User: A serine of the kind that holds a carrier domain's phosphopantetheine arm marks this site on the carrier domain of fusarin C synthetase from Gibberella fujikuroi. How does my antibody Fv meet it?

Target: KPLTETQERLKLGWLKALPFIDAAIGPDTDFFSAGGNSLRIVSLREYITREFGVTVSVFDLFQASTLGEMAAKIDGST

Starting Fv: VH: QVQLVQSGAEVKKPGASVKVSCKASGYTFTNYDMHWVRQAPGQGLEWMGYIIPGFGITNYHQNFKDRVTMTRDTSISTAYMELSRLRSDDTAVYYCARFGSRESGEAKMAPWGQGTTVTVSS VL: DIVMSQSPSSLSASVGDRVTITCKSSQSLYDSFLNKNFLAWYQQKPGKSPKLLIYWASTRESGVPDRFSGSGSGTDFTLTISSLQPEDFATYYCQQDYDLLTFGQGTKLEIK

In silico complex, binder last:
């Protein structure tokens, strides 16, 4: 199933925050299972602010930690 | 003032499990990751994994993935590491160490607990 | 795992000497998004927990004397002690946190 536009743009941020990753990233991929940590999630939030112009808390990203869930949180903030 | 205090020394037989505690004070427990590192006698430092206490999210080194469980109790600011199916080469000092900060973004591991000696012998 | 190789495994030095310890990683530790190298140095004395000296390759932790400095980028890193003091005899470890976490094997610094 193809990624949505928000998911595609968010995936680029994931690749920046997880520069070591070489596995496929899909809507159900979990940021922390892919090797993310508290520092990497902060980096991702900075990307989200810059790329999407929205404010999402780090707490929200911990709760919505898959690509699909994060994208939905971003879409709900616009 | 920031302090990590670990539970006392343990002596175990092969095949048993050990659960080490690490009580945090002087900072917001859920703002940092907690790592576990061990050191066998005369050897270097070996990273075992971490837990993100706010949500109980863990990541374990492949060598321990089948035998380690990291948990926490946020109500008492305490992290736990349980290692099962112990063998003699698990004899080591086990450390907890605080990592990072969601506020500052600093990639640093400090402070460390005082260490818990676990001895596995018949 | 990113492999961290320290050199030398041990060395002897006198008080007042300039000491360098090197650490090489099996892959780059440079994060271009953050513009940081994810490399740290620790000091450990017998019977004690490791003590953080340097993080982000060159940032000195609070309370660490300025005779300790870190340098390097990518895969090659150096810890320098500019004028060795009696309390500096210890084992030193490098550590990466670019992809999960690994330690170097350690460098034992002994009094000559």
């Amino acid at each position: 199933k193809p990624l949505t536009e928000t998911q595609e743009r968010l995936k680029l941020g994931w690749l920046k925050a997880l520069p070591f990753i070489d596995a496929a990233i899909g809507p159900d991929t979990d940021f922390f299972s892919a090797g993310g940590n508290s520092l990497r999630i902060v980096s991702l939030r900075e990307y989200i602010t810059r790329e999407f112009g929205v404010t999402v808390s780090v707490f929200d990203l911990f709760q919505a930690s898959t690509l699909g869930e994060m994208a939905a949180k971003i879409d709900g903030s616009t | 003032q920031v302090q990590l205090v670990q539970s006392g020394a343990e002596v175990k037989k092969p095949g048993a499990s050990v659960k080490v505690s690490c009580k945090a004070s002087g900072y917001t427990f859920t703002n940092y990751d907690m790592h576990w590192v061990r050191q066998a006698p005369g050897q270097g430092l070996e990273w075992m994994g971490y837990i993100i206490p706010g949500f109980g999210i863990t990541n374990y080194h492949q060598n321990f993935k089948d035998r380690v469980t990291m948990t926490r109790d946020t109500s008492i600011s305490t992290a736990y590491m349980e290692l099962s199916r112990l063998r003699s080469d698990d004899t080591a000092v086990y450390y907890c160490a605080r990592f990072g900060s969601r506020e500052s973004g600093e990639a640093k591991m400090a402070p460390w607990g005082q260490g818990t000696t676990v001895t596995v012998s018949s | 795992d990113i492999v961290m190789s320290q050199s030398p495994s041990s060395l002897s030095a006198s008080v007042g000497d300039r000491v360098t310890i090197t650490c090489k990683s099996s892959q780059s530790l440079y994060d271009s998004f953050l513009n940081k190298n994810f490399l740290a140095w620790y000091q450990q004395k017998p019977g004690k927990s490791p003590k953080l000296l340097i993080y982000w390759a060159s940032t000195r932790e609070s309370g660490v004397p300025d005779r300790f400095s870190g340098s390097g980028s990518g895969t090659d890193f150096t810890l320098t002690i500019s004028s060795l003091q009696p309390e500096d005899f210890a084992t030193y470890y490098c550590q990466q946190d670019y992809d999960l976490l690994t330690f170097g094997q350690g460098t034992k610094l002994e009094i000559k």

Model: That serine, Ser38, hydrogen-bonds to VH Asp33. Nearby, VH CDR2 covers the target's Phe32, Phe59 and Phe62, while VL Asp31 forms a salt bridge with its Arg40. Antibody residues always carry VH or VL here, and unprefixed residues are the target's, all numbered sequentially along each chain. Nothing is measured in a lab: the structures are predicted, and each effect is judged from the computed interface. Each candidate is compared with the parent sequence, the best design up to that point.

User: Take VH Phe55 to Ile, VL Tyr98 to Val and VL Asp99 to Met. The phenylalanine touches Phe59, Phe62 and Gln63, the tyrosine Pro19, Phe20 and Arg40, and the aspartate Phe20. What happens?

Model: Predicted affinity is essentially unchanged, so the parent stays. VH Ile55 lies against Phe32 and Phe62, VL Met99 keeps Phe20, and VL Val98 retains only its backbone hydrogen bond to Arg40. Gains elsewhere, including a bond from VH Tyr50 to the Gly35 backbone, may offset the lost packing.

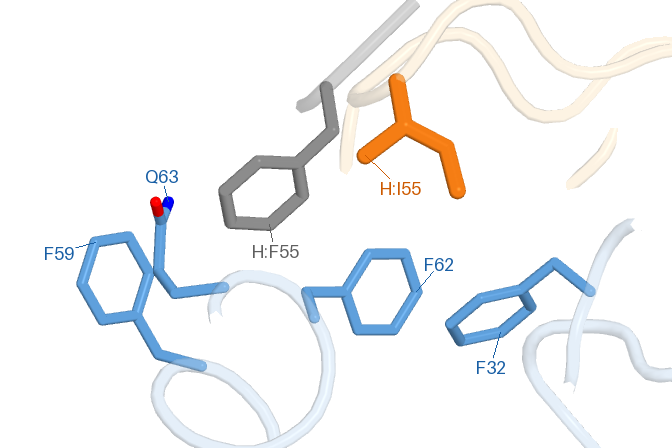
VH Phe55 to Ile, with the old side chain gray, the new one orange, and target Phe32, Phe59, Phe62 and Gln63 blue. Dashes in these pictures mark polar contacts in a single prediction; the text goes by what most predictions agree on, which may be fewer bonds.

User: What about VH Asn59 to Leu with VH Ala107 to Val? The asparagine hydrogen-bonds to the Phe32 backbone, and the alanine grazes Leu39.

Model: The calculation strongly disfavors this candidate and finds no reliable binding arrangement. Leucine's side chain cannot make that hydrogen bond, and valine may crowd Leu39, so either could be responsible.

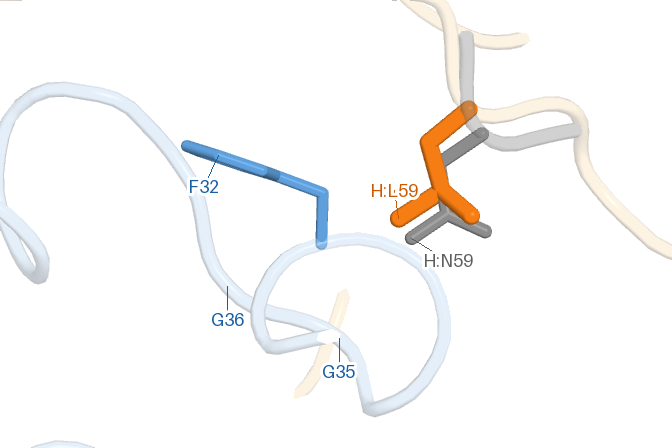
VH Asn59 to Leu beside target Phe32, Gly35 and Gly36.

User: And VH Phe55 to Leu with VH Gly105 to Ile? The ring meets Phe59, Phe62 and Gln63, while the CDR3 glycine hardly reaches Leu39.

Model: Predicted affinity increases, and this becomes the parent sequence. VH Leu55 rests on Phe32 and Phe62, and VH Ile105 reaches Leu39, Val42 and Glu46. Covering that helix with a nonpolar side chain plausibly helps, although the two mutations are not separated.

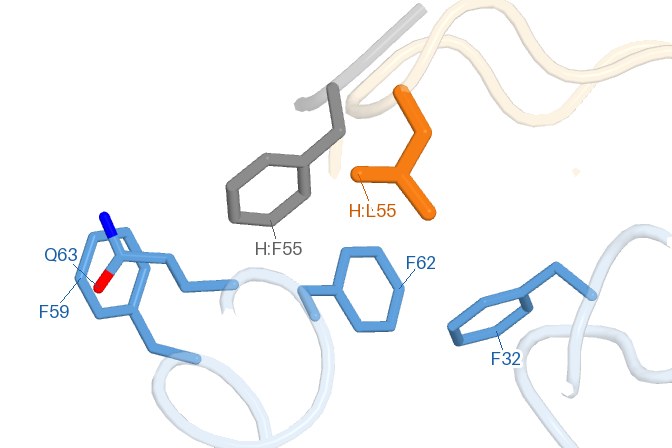
VH Phe55 to Leu among target Phe32, Phe59, Phe62 and Gln63.

User: Consider VH Asp33 to Arg, VH Tyr50 to Glu and VH Leu55 to Ile. The aspartate bonds to Ser38, the tyrosine bonds to the Gly36 backbone and touches Asn37, and the leucine meets Phe32 and Phe62.

Model: Predicted affinity decreases sharply, and the antibody's placement becomes uncertain. A long cation and a new anion probably disrupt the close hydrogen bonding around Ser38.

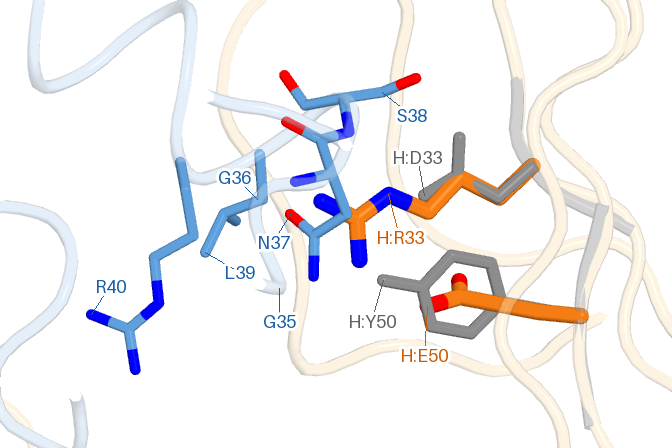
VH Asp33 to Arg and VH Tyr50 to Glu, overlaid on the parent's pose near target Gly36, Asn37 and Ser38.

User: How do VH Ile57 to Gly and VL Tyr98 to Leu fare? The isoleucine contacts Phe32, and the tyrosine touches Pro19 and bonds through its backbone to Arg40.

Model: They are heavily disfavored by the calculation. VH Gly57 has no lasting contact, while VL Leu98 keeps the Arg40 bond and touches Phe20. Uncovering Phe32 and loosening VH CDR2 may be the larger cost, since valine at VL 98 is tolerated in another combination.

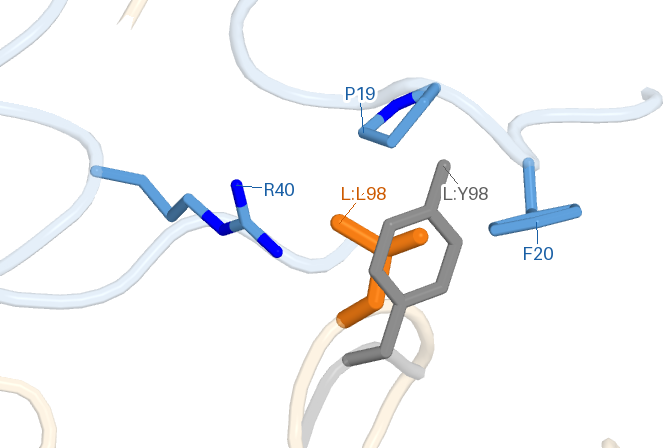
VL Tyr98 to Leu with target Pro19, Phe20 and Arg40.

User: Suppose VH Asp33 to Leu comes with VH Ile52 to Ser. The aspartate bonds to both backbone and side chain of Ser38, and the isoleucine sits against Phe32 and Phe62.

Model: A large decrease in predicted affinity follows, with no dependable model of the complex. The chemistry looks mismatched twice: a nonpolar group faces the serine, and a small polar one faces aromatic rings.

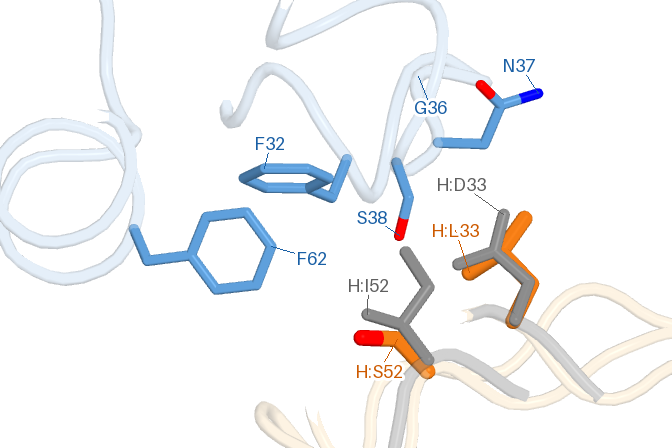
VH Ile52 to Ser and VH Asp33 to Leu, placed on the parent's pose by target Phe32, Ser38 and Phe62.

User: What of VH Leu55 to Ile and VL Asp31 to Phe? The leucine contacts Phe32 and Phe62, and the aspartate pairs with Arg40.

Model: This pair is strongly disfavored by the calculation, which cannot settle on a pose. Losing the salt bridge is the likelier cause, because VH Ile55 also appears in an earlier, neutral candidate.

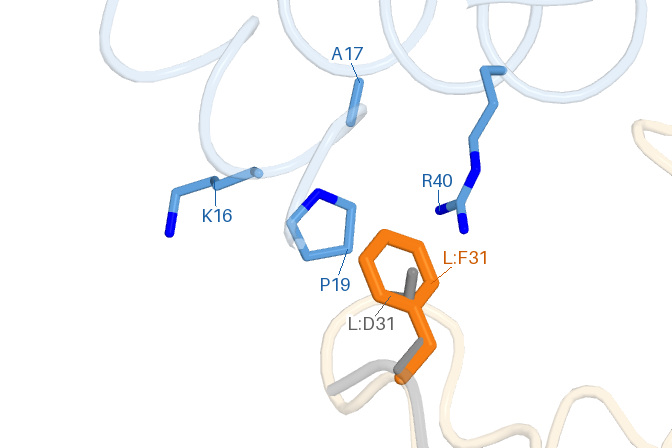
VL Asp31 to Phe, superimposed on the parent's pose near target Lys16, Pro19 and Arg40.

User: Take VH Leu55 to Tyr, VH Arg102 to Leu and VL Leu34 to Tyr. In that order, the old residues touch Phe32 and Phe62, Val58 and Phe62, and Ser43.

Model: The calculation favors this candidate, and all three mutations enter the parent sequence. VH Tyr55 meets Phe59 and Phe62, VH Leu102 meets Ser38 and Val58, and VL Tyr34 lies against Leu39 and hydrogen-bonds to its backbone. Aromatic packing, removal of a charge from a nonpolar patch and the new bond could each contribute.

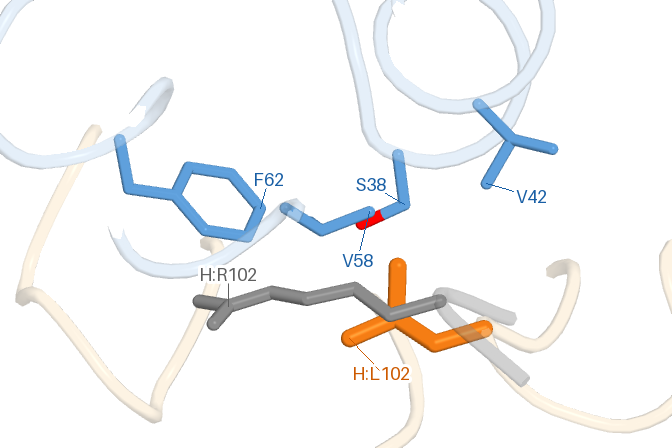
VH Arg102 to Leu amid target Ser38, Val42, Val58 and Phe62.

User: What about VH Asp33 to Thr with VH Ser101 to Leu? The aspartate holds Ser38, while the antibody's serine has no consistent partner.

Model: Predicted affinity decreases steeply, and no trustworthy pose emerges. Threonine is polar but uncharged and shorter in reach, so it may fail to reproduce the Ser38 bonds. The added leucine could also interfere.

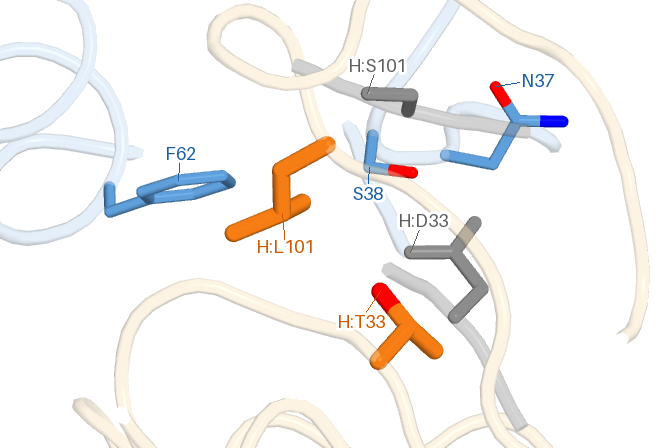
VH Asp33 to Thr and VH Ser101 to Leu with target Asn37, Ser38 and Phe62.

User: And VH Tyr50 to His with VL Asp31 to Thr? The tyrosine engages Gly36 and Asn37, and the aspartate bridges to Arg40.

Model: Here predicted affinity decreases. VH His50 only brushes Gly36 and Asn37, and VL Thr31 touches Pro19 with no salt bridge. VL Tyr34 also loses its bond to Leu39. Shorter reach and lost charge probably weaken the polar contacts on both chains.

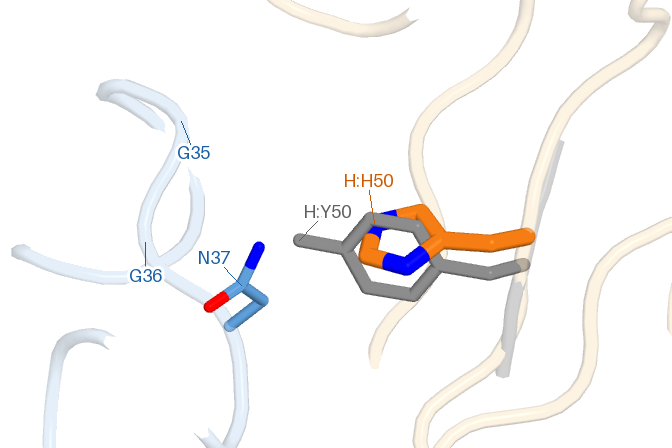
VH Tyr50 to His next to target Gly35, Gly36 and Asn37.

User: Consider VH Leu102 to Gly, VH Ile105 to Tyr and VL Tyr34 to Leu. The leucine touches Ser38 and Val58, the isoleucine Val42, and the tyrosine Leu39.

Model: The calculation disfavors them by a wide margin. VH Gly102 merely skims Val42, VH Tyr105 stays on Val42, and VL Leu34 returns to Ser43 without the Leu39 bond. VH Asn59 loses its Phe32 bond too. The bigger ring apparently cannot make up for these losses.

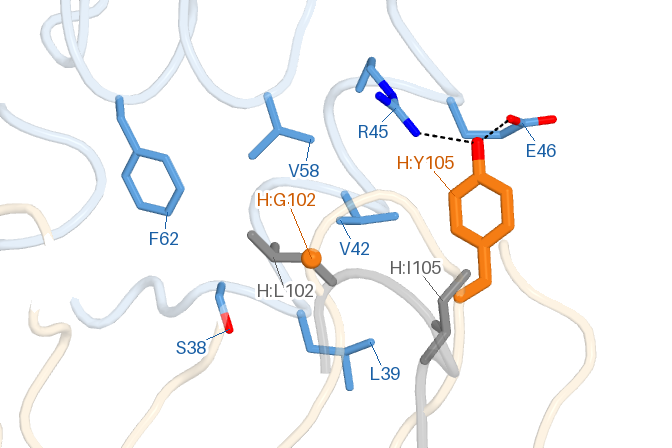
VH Ile105 to Tyr and VH Leu102 to Gly near target Ser38, Leu39, Val42 and Val58.

User: How about VH Ile57 to Asn and VL Asp99 to Lys? The isoleucine lies on Phe32 and Phe62, and the aspartate on Phe20.

Model: Predicted affinity increases, making this the parent sequence. VH Asn57 keeps Phe32 and adds a hydrogen bond to the Phe62 backbone, while VL Lys99 still touches Phe20. VH Leu102 also gains Phe59, and VL Leu100 gains Gly35. Adding a bond while retaining packing is a plausible explanation, but the lysine may share the credit.

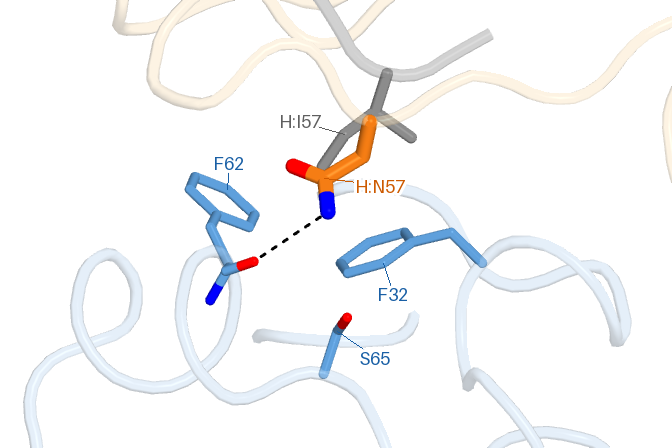
VH Ile57 to Asn beside target Phe32, Phe62 and Ser65.

User: What follows from VL Phe33 to Ser and VL Tyr98 to Lys? The first ring covers Ser43 and Glu46, and the second Pro19 and Phe20.

Model: Computed affinity decreases greatly. VL Ser33 contacts Lys16 and bonds to its backbone, while VL Lys98 keeps only the backbone bond to Arg40. The bond from VH Asn57 to Phe62 disappears as well. Removing both rings probably costs packing, and lysine may be repelled by Arg40.

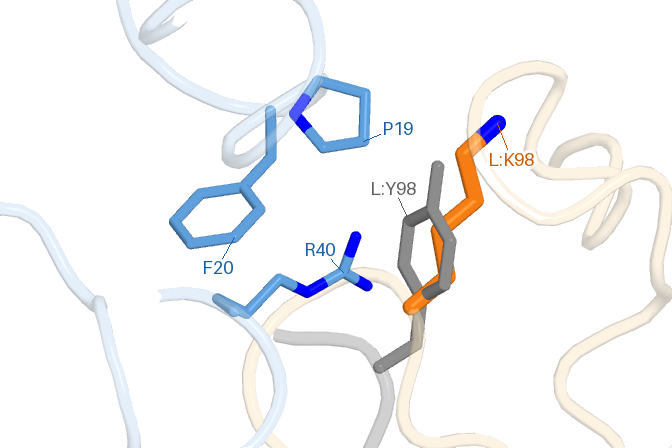
VL Tyr98 to Lys facing target Pro19, Phe20 and Arg40.

User: Take VH Ala107 to Leu with VL Tyr98 to Phe. The alanine just reaches Leu39, and the tyrosine meets Pro19, Phe20 and Arg40.

Model: This candidate is disfavored by the calculation. VL Phe98 preserves those contacts. VH Leu107 settles against Leu39, while VH Phe99 loses Leu39 and VH Leu102 loses Phe59. Extra bulk may disturb VH CDR3, though the missing tyrosine hydroxyl could matter too.

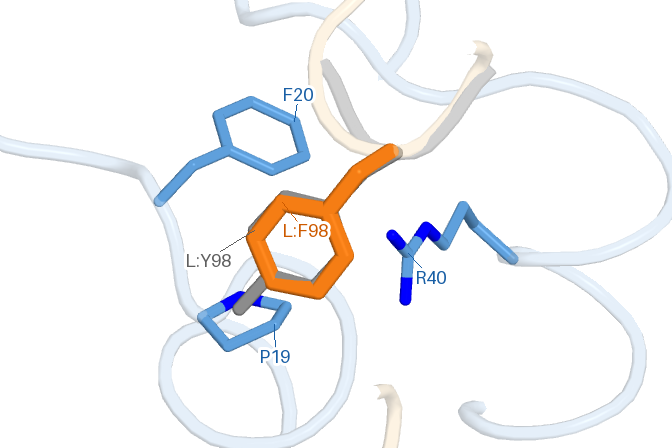
VL Tyr98 to Phe alongside target Pro19, Phe20 and Arg40.

User: And VH Ala107 to Val with VL Asp31 to Asn? These replace the glancing neighbor of Leu39 and the charged partner of Arg40.

Model: Predicted affinity decreases severely, leaving no credible pose to inspect. Asparagine resembles aspartate in shape but cannot form a salt bridge. However, VH Val107 also occurs in an earlier strongly disfavored candidate, so charge may not be the whole explanation.

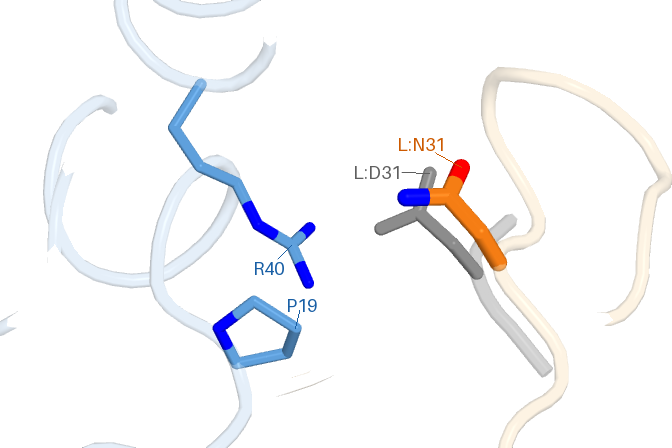
VL Asp31 to Asn, mapped onto the parent's pose by target Pro19 and Arg40.

User: What about VH Tyr50 to Asn, VH Asn59 to Tyr and VH Leu102 to Ala? The tyrosine bonds to the backbone at Phe32 and Gly36, and the asparagine at Phe32 and Ser33. The leucine touches Val58, Phe59 and Phe62.

Model: The result is a decrease in predicted affinity. VH Asn50 makes no stable contact, VH Tyr59 leans on Ser33 and Gly35 without those bonds, and VH Ala102 retains only Val58. Exchanging tyrosine and asparagine seems to misplace their polar groups, while alanine covers less of the nonpolar patch.

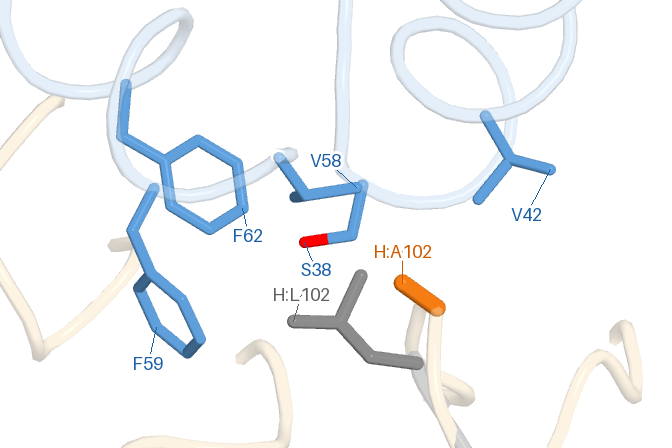
VH Leu102 to Ala with target Val58, Phe59 and Phe62.

User: Suppose VH Phe99 to Gln joins VL Tyr98 to Trp. The phenylalanine touches Leu39, and the tyrosine Pro19, Phe20 and Arg40.

Model: Predicted affinity holds about level, and the parent is kept. VL Trp98 maintains the tyrosine's contacts, VH Gln99 has no persistent partner, and VH Tyr55 loses Phe59. Either the lost packing matters little or the larger tryptophan compensates; the contacts cannot say which.

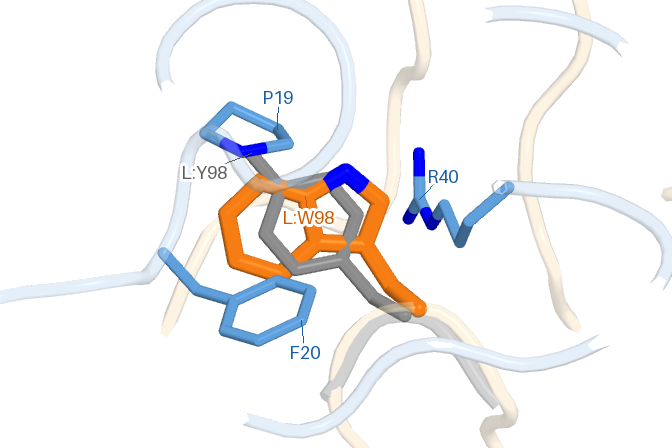
VL Tyr98 to Trp near target Pro19, Phe20 and Arg40.

User: How do VH Ile52 to Asp and VH Asn59 to Pro fare? The isoleucine contacts Phe32, Asn37 and Phe62, and the asparagine bonds to the backbone of Phe32 and Ser33.

Model: The calculation strongly disfavors them. VH Asp52 keeps only Phe62, and VH Pro59 touches Phe32 without hydrogen bonding. Burying a charge beside aromatic rings is probably costly, and proline has no hydrogen to donate.

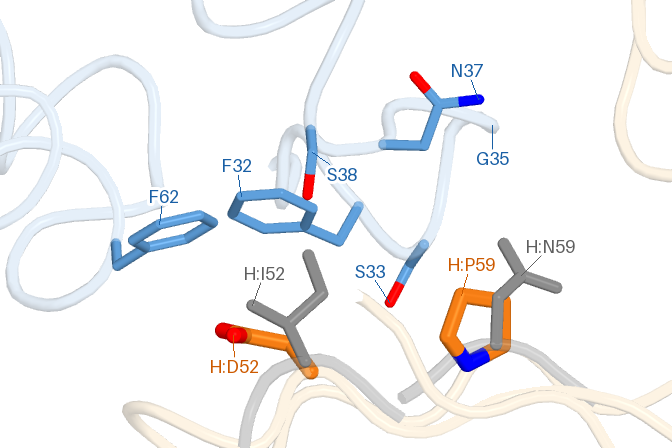
VH Ile52 to Asp and VH Asn59 to Pro among target Phe32, Ser33, Asn37 and Phe62.

User: Which design comes out best overall?

Model: It carries VH Phe55 to Tyr, VH Ile57 to Asn, VH Arg102 to Leu, VH Gly105 to Ile, VL Leu34 to Tyr and VL Asp99 to Lys. Its predicted affinity is far above that of the start, and its interface is modelled with confidence.

Final Fv: VH: QVQLVQSGAEVKKPGASVKVSCKASGYTFTNYDMHWVRQAPGQGLEWMGYIIPGYGNTNYHQNFKDRVTMTRDTSISTAYMELSRLRSDDTAVYYCARFGSLESIEAKMAPWGQGTTVTVSS VL: DIVMSQSPSSLSASVGDRVTITCKSSQSLYDSFYNKNFLAWYQQKPGKSPKLLIYWASTRESGVPDRFSGSGSGTDFTLTISSLQPEDFATYYCQQDYKLLTFGQGTKLEIK

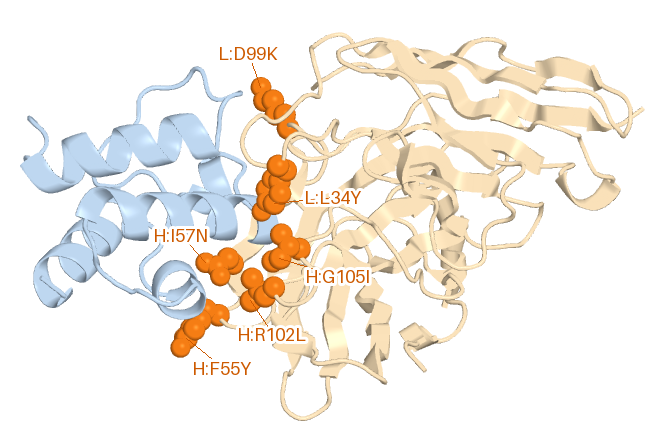
The whole final complex, with the target pale blue, the binder pale orange and side chains that differ from the start as orange spheres.

User: What does this target want from a binder?

Model: The predictions favor precise polar contacts surrounded by nonpolar packing, though the mutations come in groups, so single-position preferences are inferences. The polar partners are VH Asp33 for Ser38, VL Asp31 for Arg40, and VH Tyr50 and VH Asn59 for the backbone from Phe32 to Gly36. Every candidate that replaces one of them is disfavored. VH Asn57 and VL Tyr34 add backbone bonds at Phe62 and Leu39.

For packing, the calculation favors VH Ile52, VH Tyr55 and VH Leu102 over the patch formed by Phe32, Val58, Phe59 and Phe62, with VH Ile105 on Val42. Rings at VL 33 and VL 98 suit the surfaces around Ser43 and Pro19, although VL 98, like VH 55, accepts some alternatives.

The predictions argue against removing either anchoring aspartate, putting a polar or charged residue at VH 52, stripping the side chain from VH 57 or VH 102, and enlarging VH Ala107.